The target is a DUF721 domain-containing protein from Inhella.

Target sequence: MRPSRPTPPAVPAPLSVQQALRASDPLRELGRRMAASRDCLECVKVAIPPSLRGVVQAGPVDESGWTLLVQNAAAAAKLRQLKPHLDLLLAERMGAGIALRIKVLTQS

Starting binder sequence: SLLEELEEMERELDDNPEHAVRAARRLLRFVEHNGVDPEIADAVKEPLNFLRFYEEEDRESGGPRGSPAESVQLLVEYIVAIIRYLPRQAQ

Predicted starting complex, target first:
């Protein structure tokens, strides 16, 4: 059941995280964007050298495209050399129009 | 208490973009200082990375952010909800 009941007879505990996510359209859209981000990473992962796979993570999907997060600048430089190939893999699986951005994520 | 701090972060959330980013910085520091329960670590890892990305872009832009501010607000709400409702062993 997606929607919350208007007068539940006995809800013995607070809403679970899963129930809260299903109860809100904006949070449901956030969940879809997170899943799309993981799909983008899976699309390009095959072209990422095994030695770099431990330092990349999926970043947000938004109106600007998809961001690949990288732990350090050296890895980012290598991935930028691969970017034309990563772009092709993304376009093939996710459709034209998703721009790839490569970003070094610094610790705040 | 930890619960009080999380509740304060949620209260900071409104339609003001600066308040969403401020709450995000506070949440990131909270997680850095306290860590997260291992049972929820996988569930919060990705949204925390998104939050770090957006916080860093806000610092680099130096200006207000409309659409990203709404995403930041939702990410904070989502992460706090996970931390609050999935405490160590008790809940």
């Amino acid at each position: 059941m997606r929607p919350s009941r208007p007068t539940p007879p006995a809800v013995p505990a607070p809403l679970s995280v899963q129930q809260a996510l299903r109860a809100s359209d904006p949070l449901r859209e956030l969940g879809r964007r997170m899943a799309a981000s993981r799909d983008c990473l899976e699309c390009v992962k095959v072209a990422i050298p095994p030695s770099l796979r431990g330092v990349v993570q999926a970043g947000p999907v938004d109106e600007s495209g998809w961001t690949l997060l990288v732990q350090n600048a050296a890895a980012a430089a290598k991935l930028r050399q691969l970017k034309p190939h990563l772009d092709l893999l993304l376009a093939e699986r996710m459709g034209a129009g998703i721009a790839l951005r490569i970003k070094v994520l610094t610790q705040s | 208490s930890l619960l009080e701090e999380l509740e304060e972060m949620e209260r900071e959330l409104d339609d003001n973009p600066e308040h969403a980013v401020r709450a995000a910085r506070r949440l990131l520091r909270f997680v850095e200082h306290n860590g997260v329960d291992p049972e929820i670590a996988d569930a919060v890892k990705e949204p925390l990375n998104f939050l770090r990305f957006y916080e860093e872009e806000d610092r680099e832009s130096g200006g207000p952010r409309g659409s990203p501010a709404e995403s930041v607000q939702l990410l904070v709400e989502y992460i706090v909800a996970i931390i609050r409702y999935l405490p160590r062993q008790a809940q």

All structures and outcomes here come from a predictive model, and nothing was measured experimentally.

## Candidate 1

F50L/E57I, in the binder's helix 3, gives a poorer predicted binder than the template (the best design so far, here the starting one). L50 keeps phenylalanine's contacts with target M34, G59 and P60, but uncharged I57 gives up the salt bridge to target R101 and only grazes K103. Binder F53 also loses target T67, and binder Y54 loses target P60 and its hydrogen bond to D62. Either mutation could be responsible.

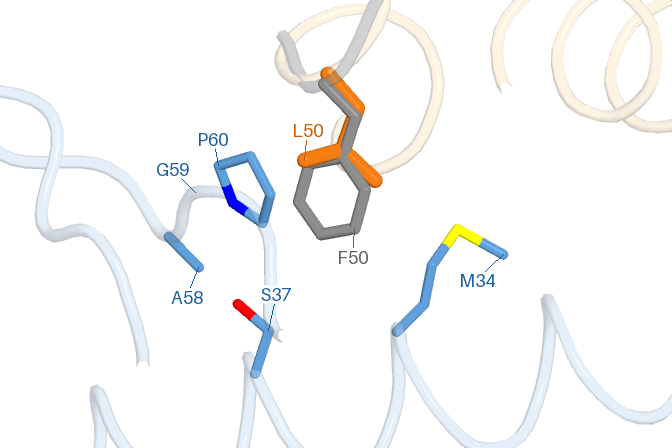
F50L beside target M34, G59 and P60, with the old side chain gray, the new one orange and target residues blue. These views use one predicted model apiece and draw its polar contacts as dashes; a bond that most other predictions lack is treated as absent in the text.

## Candidate 2

With R52I/E56D/E60Q, the design is a far poorer predicted binder, and the model cannot place it reliably. In the template, these helix 3 residues face target K103 to T106: R52 lies against L105, E56 brushes the whole stretch and E60 forms a salt bridge with K103. Shorter side chains at 52 and 56 may fall short, and glutamine cannot form that bridge.

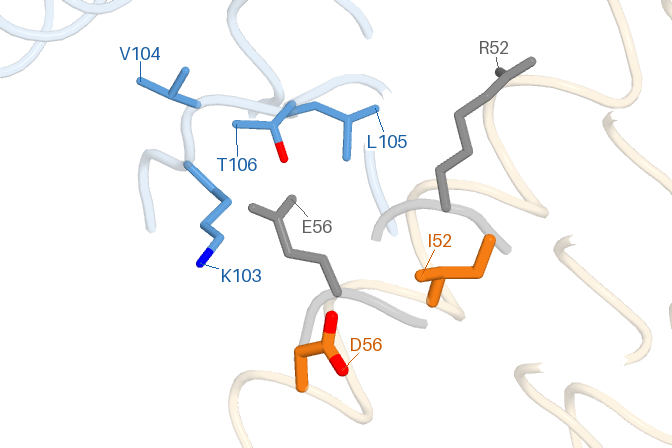
E56D and R52I near target K103 to T106, with the variant overlaid on the template's pose.

## Candidate 3

F50L/F53V/L74F is a much poorer predicted binder and has no dependable docked position. Binder F53 normally rests on target P60, T67, L69 and K103, a surface probably too broad for valine to cover. F50 shrinks too, while position 74 in helix 4 grows beside target P26 and L27.

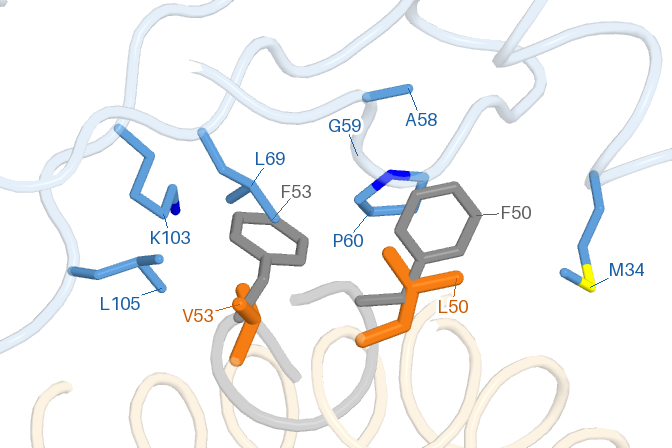
F53V and F50L with target M34, P60, L69 and K103.

## Candidate 4

The helix 4 mutations S71A/L74F/L75H make a far poorer predicted binder, whose placement is uncertain. The template's S71 only skims target R33, whereas L74 meets target P26 and L27, and L75 meets L30. A bulky ring at 74 or a polar histidine at 75 may fit this hydrophobic helical surface badly.

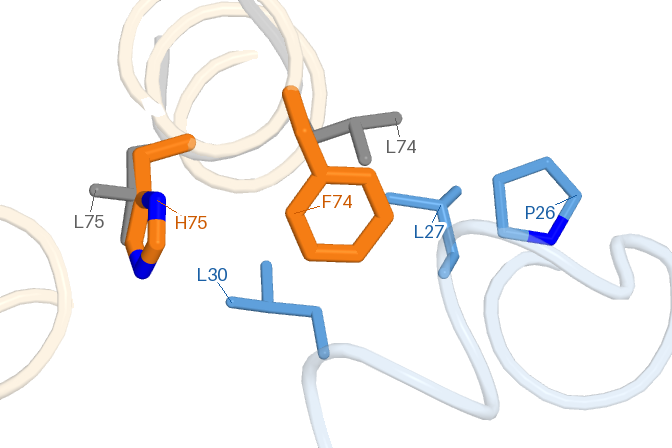
L74F and L75H near target P26, L27 and L30, with the variant superposed on the template's pose.

## Candidate 5

E46N/L86I is about as good a predicted binder as the template, which is retained. Neutral N46, in helix 3, loses the salt bridge to target R38, and loop residue I86 no longer holds target V17. The pose shifts and binder Y85 meets V17 instead. Both original contacts seem dispensable or replaceable.

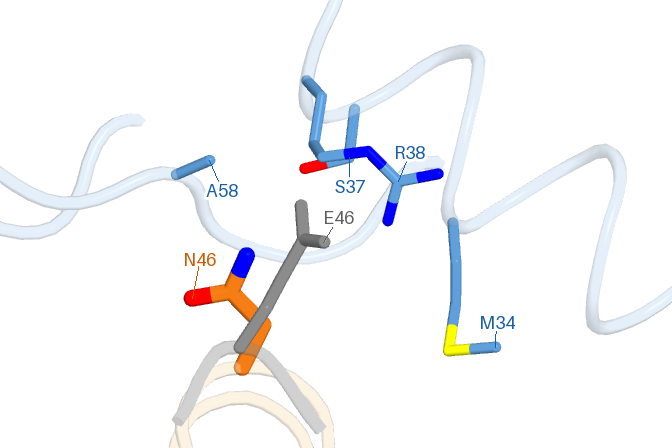
E46N near target M34, S37 and R38.

## Candidate 6

A poorer predicted binder results from R52E/L74I/L75I. The mutated positions keep their partners: E52 still lies on target L105, I75 on L30, and I74 adds L30 to P26 and L27. Binder Y85 gains target V17, and binder Y54 moves its hydrogen bond from target D62 to R33. That switch or the charge reversal at 52 may be the cost.

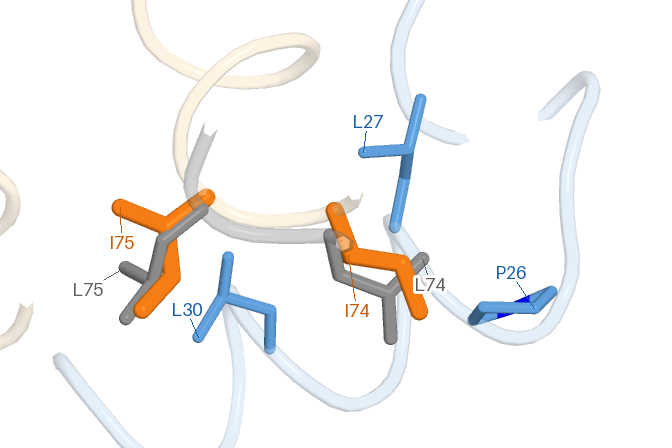
L74I and L75I facing target P26, L27 and L30.

## Candidate 7

L74A/E77R, both in helix 4, yields a better predicted binder and becomes the template. A74 sits against target L30, where leucine lay on P26 and L27, so a small side chain may let the helices nest more comfortably. Position 77 has no lasting target contact before or after, though its reversed charge could contribute.

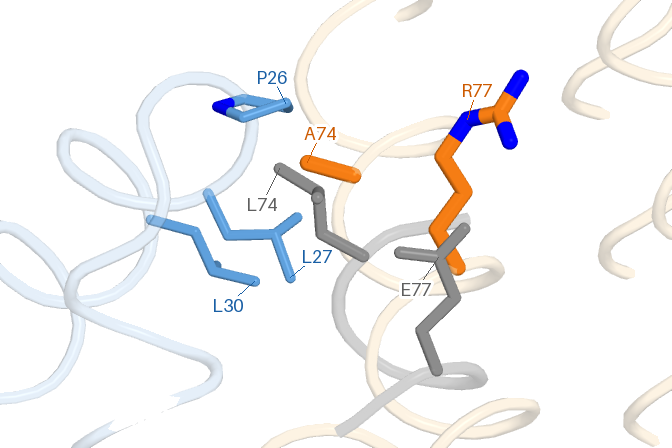
L74A and E77R with target P26, L27 and L30.

## Candidate 8

F50Y/R52V/Y78M makes the design a much poorer predicted binder, without a trustworthy pose. The template's Y78, in helix 4, spreads over target L21, R22, L27, L30 and M34 and hydrogen bonds to R22, which a slim methionine is unlikely to reproduce. Y50 also brings a hydroxyl to a largely nonpolar site, and V52 may not reach target L105.

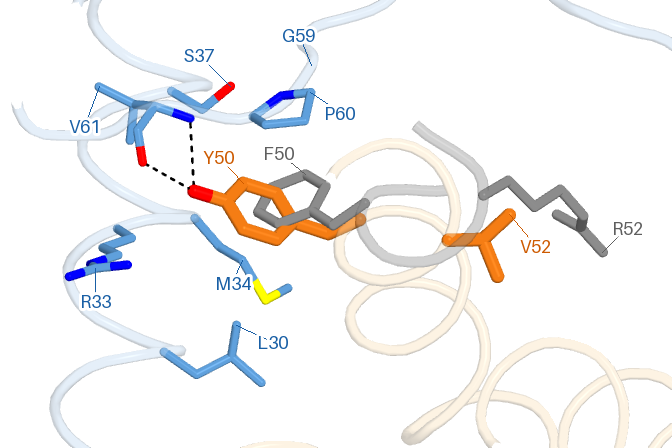
F50Y and R52V with target M34, G59 and P60 among the residues drawn.

## Candidate 9

F53T/Y54A/A74P is a far poorer predicted binder that the model cannot dock with confidence. It removes both binder rings that lie on target P60, along with the hydroxyl that bonds to target D62. Proline may also distort helix 4 where it meets target L30.

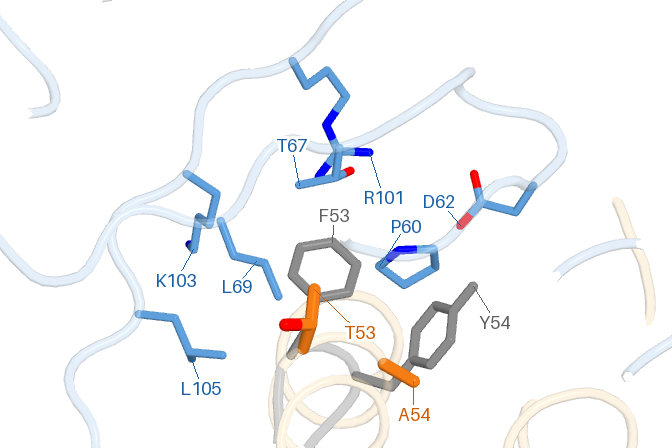
F53T and Y54A near target P60, D62, T67 and L69, with the variant placed on the template's pose.

## Candidate 10

Adding E56Q/S71M produces a better predicted binder, and both mutations are carried forward. Q56 keeps glutamate's contact with target L105 and adds hydrogen bonds to the backbone of V104 and T106. Its amide can donate hydrogen bonds as well as accept them, which suits exposed backbone. M71 lies against target R33, which serine hardly reached. Either could supply the gain.

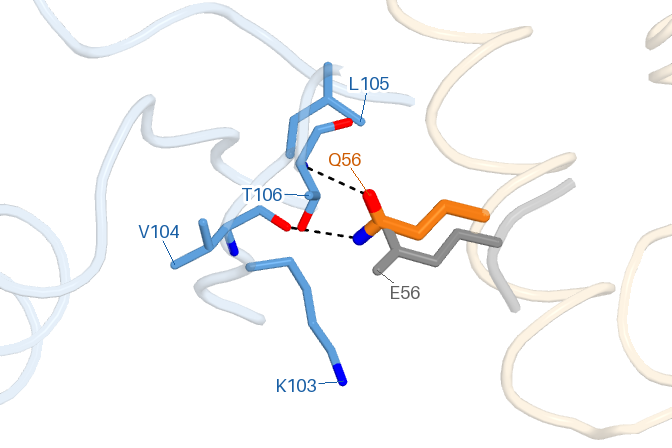
E56Q alongside target K103, V104, L105 and T106.

## Candidate 11

Q56E/L75F is a far poorer predicted binder. Restoring glutamate keeps the contact with target L105 but removes the backbone hydrogen bonds. F75 reaches target M34 as well as L30, and binder E57 and E60 gain salt bridges to target K103, yet binder Y54 loses its bond to target D62. The lost hydrogen bonds may matter, as may crowding by the new ring.

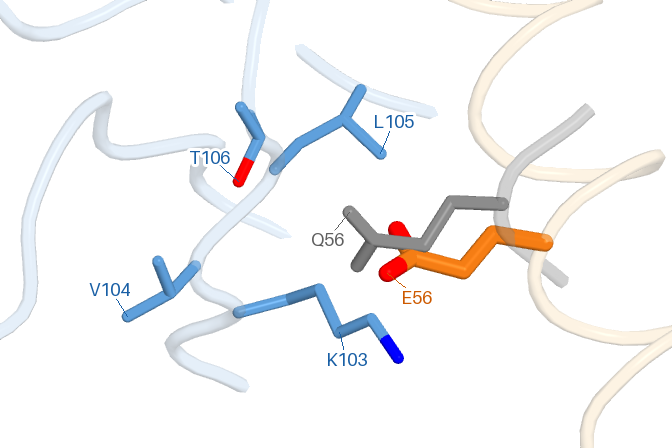
Q56E alongside target K103 to T106.

## Candidate 12

The design with E46A/Y78F/A81I is a better predicted binder and takes over as the template. Y78 was contacting target L30 and M34; F78 keeps these and adds V17, A20 and L21. Without the hydroxyl, the ring plausibly settles better into this hydrophobic patch. I81, also in helix 4, makes light new contact with target A20 and L27. A46 gives up the salt bridge to target R38, which again appears dispensable.

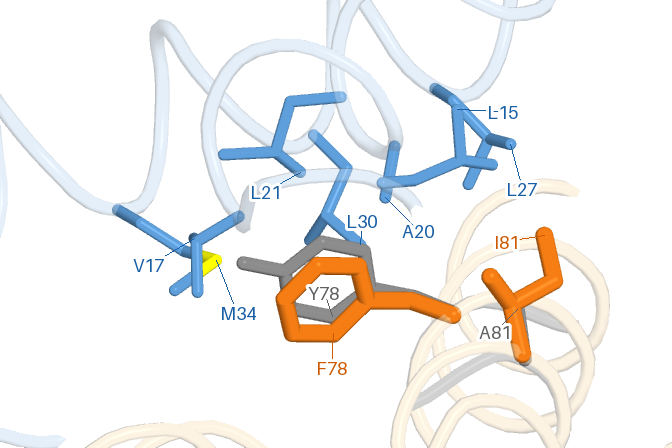
Y78F and A81I among target V17, A20, L21, L27, L30 and M34, with the old binder overlaid on the new pose.

## Candidate 13

M9L/P87A leaves the design a poorer predicted binder. Position 9, in helix 1, stays off the target, and loop position 87 loses only a glancing contact with target P14. Binder F50 gains target S37, and binder E57 and E60 pair with target K103. These contacts do not explain the decline.

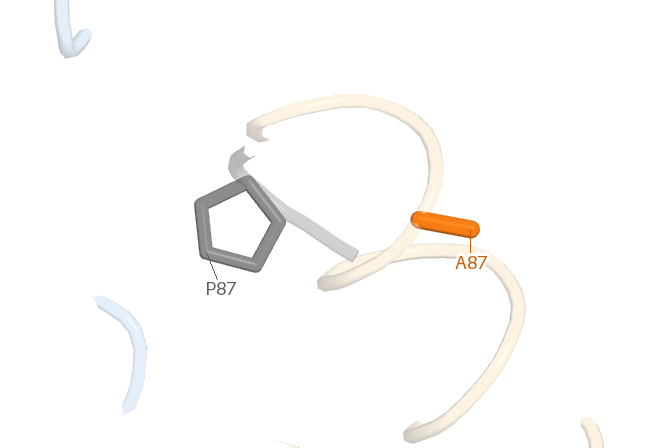
P87A with the old binder overlaid on the new pose and no target residue near enough to draw.

## Candidate 14

In helix 4, L75M/F78T/Y85L gives a poorer predicted binder. M75 still meets target L30, but small, polar T78 only brushes L27 and L30, vacating most of the ring's hydrophobic patch. This is the likeliest cause. L85 loses light contacts with target P14 and L15, the pose shifts, and binder I82 leaves target V17. The S37 and K103 contacts seen in candidate 13 return without compensating.

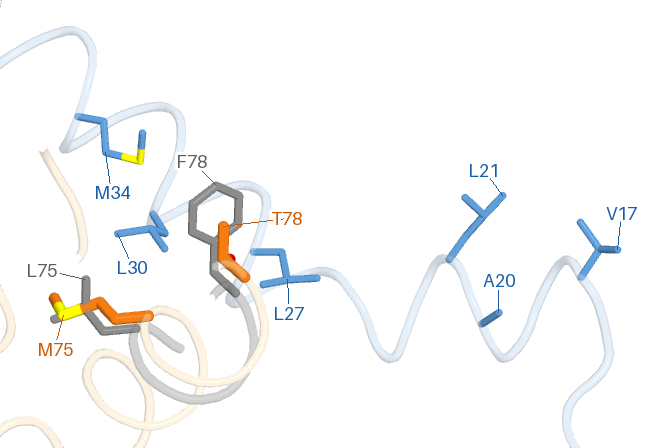
F78T and L75M facing target V17, A20, L21, L27, L30 and M34.

## Candidate 15

P17V/R52Q turns out a much poorer predicted binder. Binder loop position 17 is off the target either way, while Q52 loses arginine's contact with target L105. As the pose shifts, binder F53, Y54 and A74 lose their contacts with target T67, D62 and L30, respectively. Binder E57 gains target K103 and binder M71 gains target L30, evidently too little to offset the change.

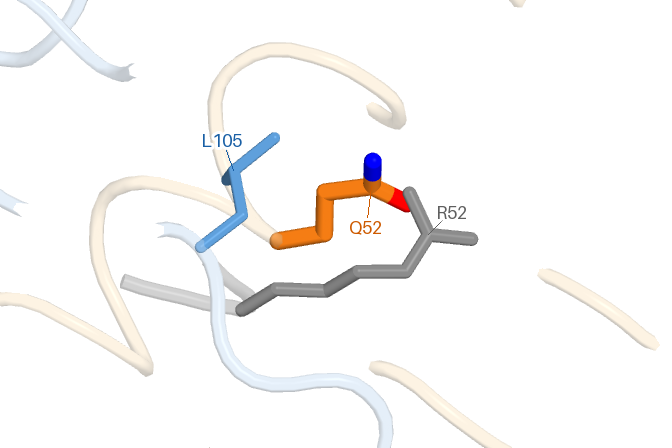
R52Q near target L105.

## Candidate 16

As a predicted binder, A43Y/R88K is roughly level with the template, and it is not adopted. Y43, in helix 3, rests on target V17, which alanine only grazed, while loop residue K88 loses a faint contact with target P12. These peripheral changes may be minor or may cancel out.

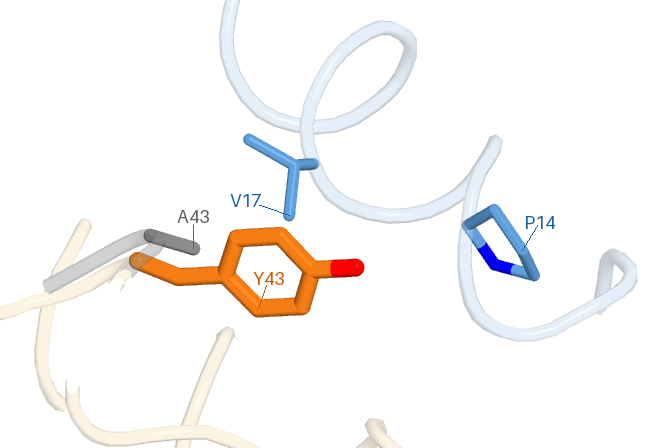
A43Y beside target P14 and V17.

## Candidate 17

F50R/R52Y/F78W is a far poorer predicted binder, and no reliable pose emerges. R50 puts a charge where phenylalanine lay on target M34, G59 and P60. Y52 replaces the flexible arginine at target L105, and W78 may be too large for the patch F78 fills. Their separate effects cannot be distinguished.

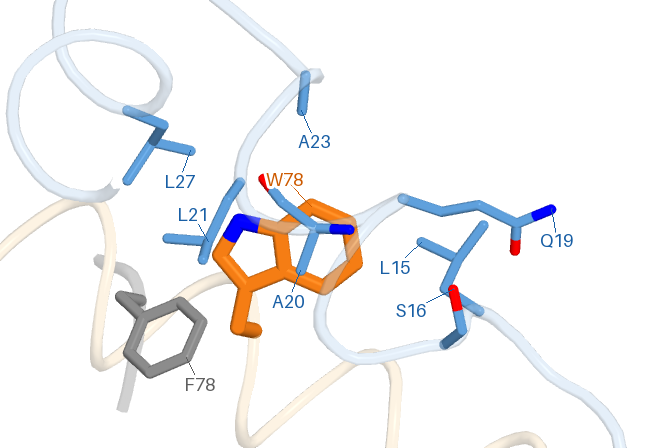
F78W near target L15, A20, L21 and L27, with the variant superposed on the template's pose.

## Candidate 18

R52Q/V76A comes out as a much poorer predicted binder. Here Q52 stays on target L105 and even hydrogen bonds to the backbone of T106, while position 76 in helix 4 has no stable target contact before or after. The contacts do not account for the drop; arginine's charge or valine's support of the fold might.

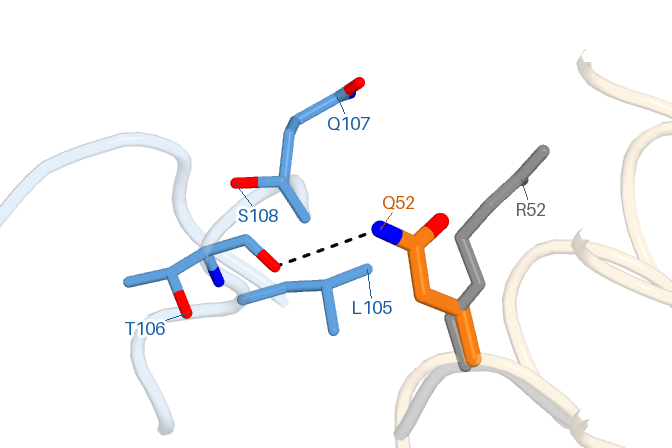
R52Q alongside target L105, T106, Q107 and S108.

## Candidate 19

With S1G/R52Q, the design is a poorer predicted binder. Q52 retains target L105, binder F50 gains target S37, and binder F53 loses target T67. Since position 1 is a chain end with no lasting target contact, R52Q is the more likely cause, although it is never tested alone.

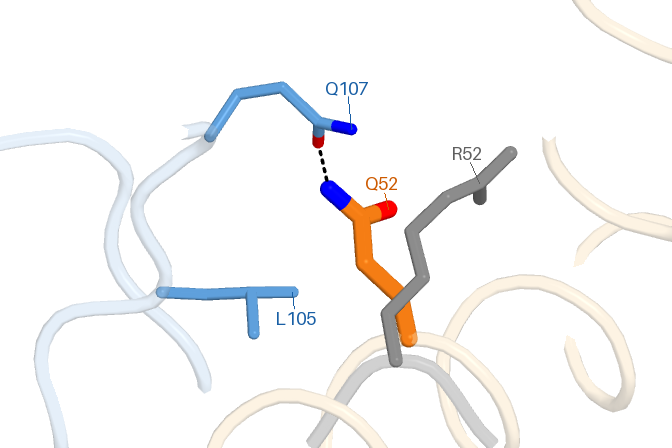
R52Q near target L105 and Q107.

## Final design and target preferences

The best design is candidate 12, which carries E46A/E56Q/S71M/L74A/E77R/Y78F/A81I. It is a far better predicted binder than the starting design, and its interface is modelled with confidence.

Final binder sequence: SLLEELEEMERELDDNPEHAVRAARRLLRFVEHNGVDPEIADAVKAPLNFLRFYEQEDRESGGPRGSPAEMVQALVRFIVIIIRYLPRQAQ

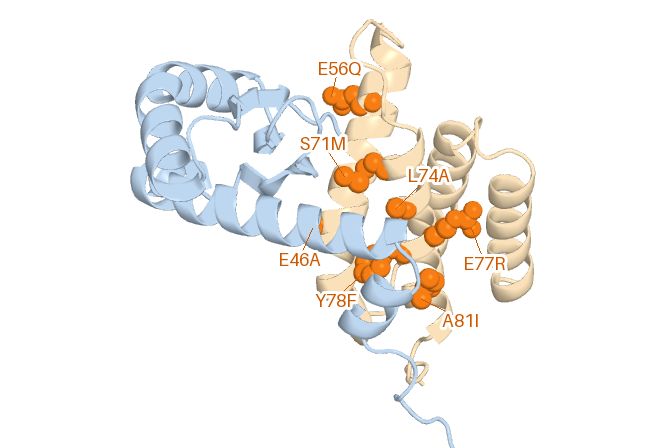
The final complex, with the target pale blue, the binder pale orange and side chains that differ from the start as orange spheres.

Along binder helix 3, the predictions favor aromatic residues: F50 on target M34, G59 and P60, F53 on P60, T67, L69 and K103, and Y54 on P60 with a hydrogen bond to D62. Around them, they favor arginine at 52 against target L105, glutamine at 56 for the V104 and T106 backbone, and glutamate at 57 for R101. Binder P47 on target M34 and binder N49, bonded to target Q57, also contribute contacts but are untested.

Along helix 4, they favor hydrophobic side chains sized to the target's helices: M71 on R33, a small A74 on P26 and L30, L75 on L30, F78 across V17, A20, L21, L30 and M34, and I82 on V17.

The predictions argue against replacing binder R52, shrinking the rings at 50, 53, 54 or 78, putting a charge at 50, and adding rings at 74 or 75. The salt bridge to target R38 seems optional, and extra bridges to target K103 do not rescue a candidate. Because every candidate combines mutations, these preferences for individual positions remain inferences.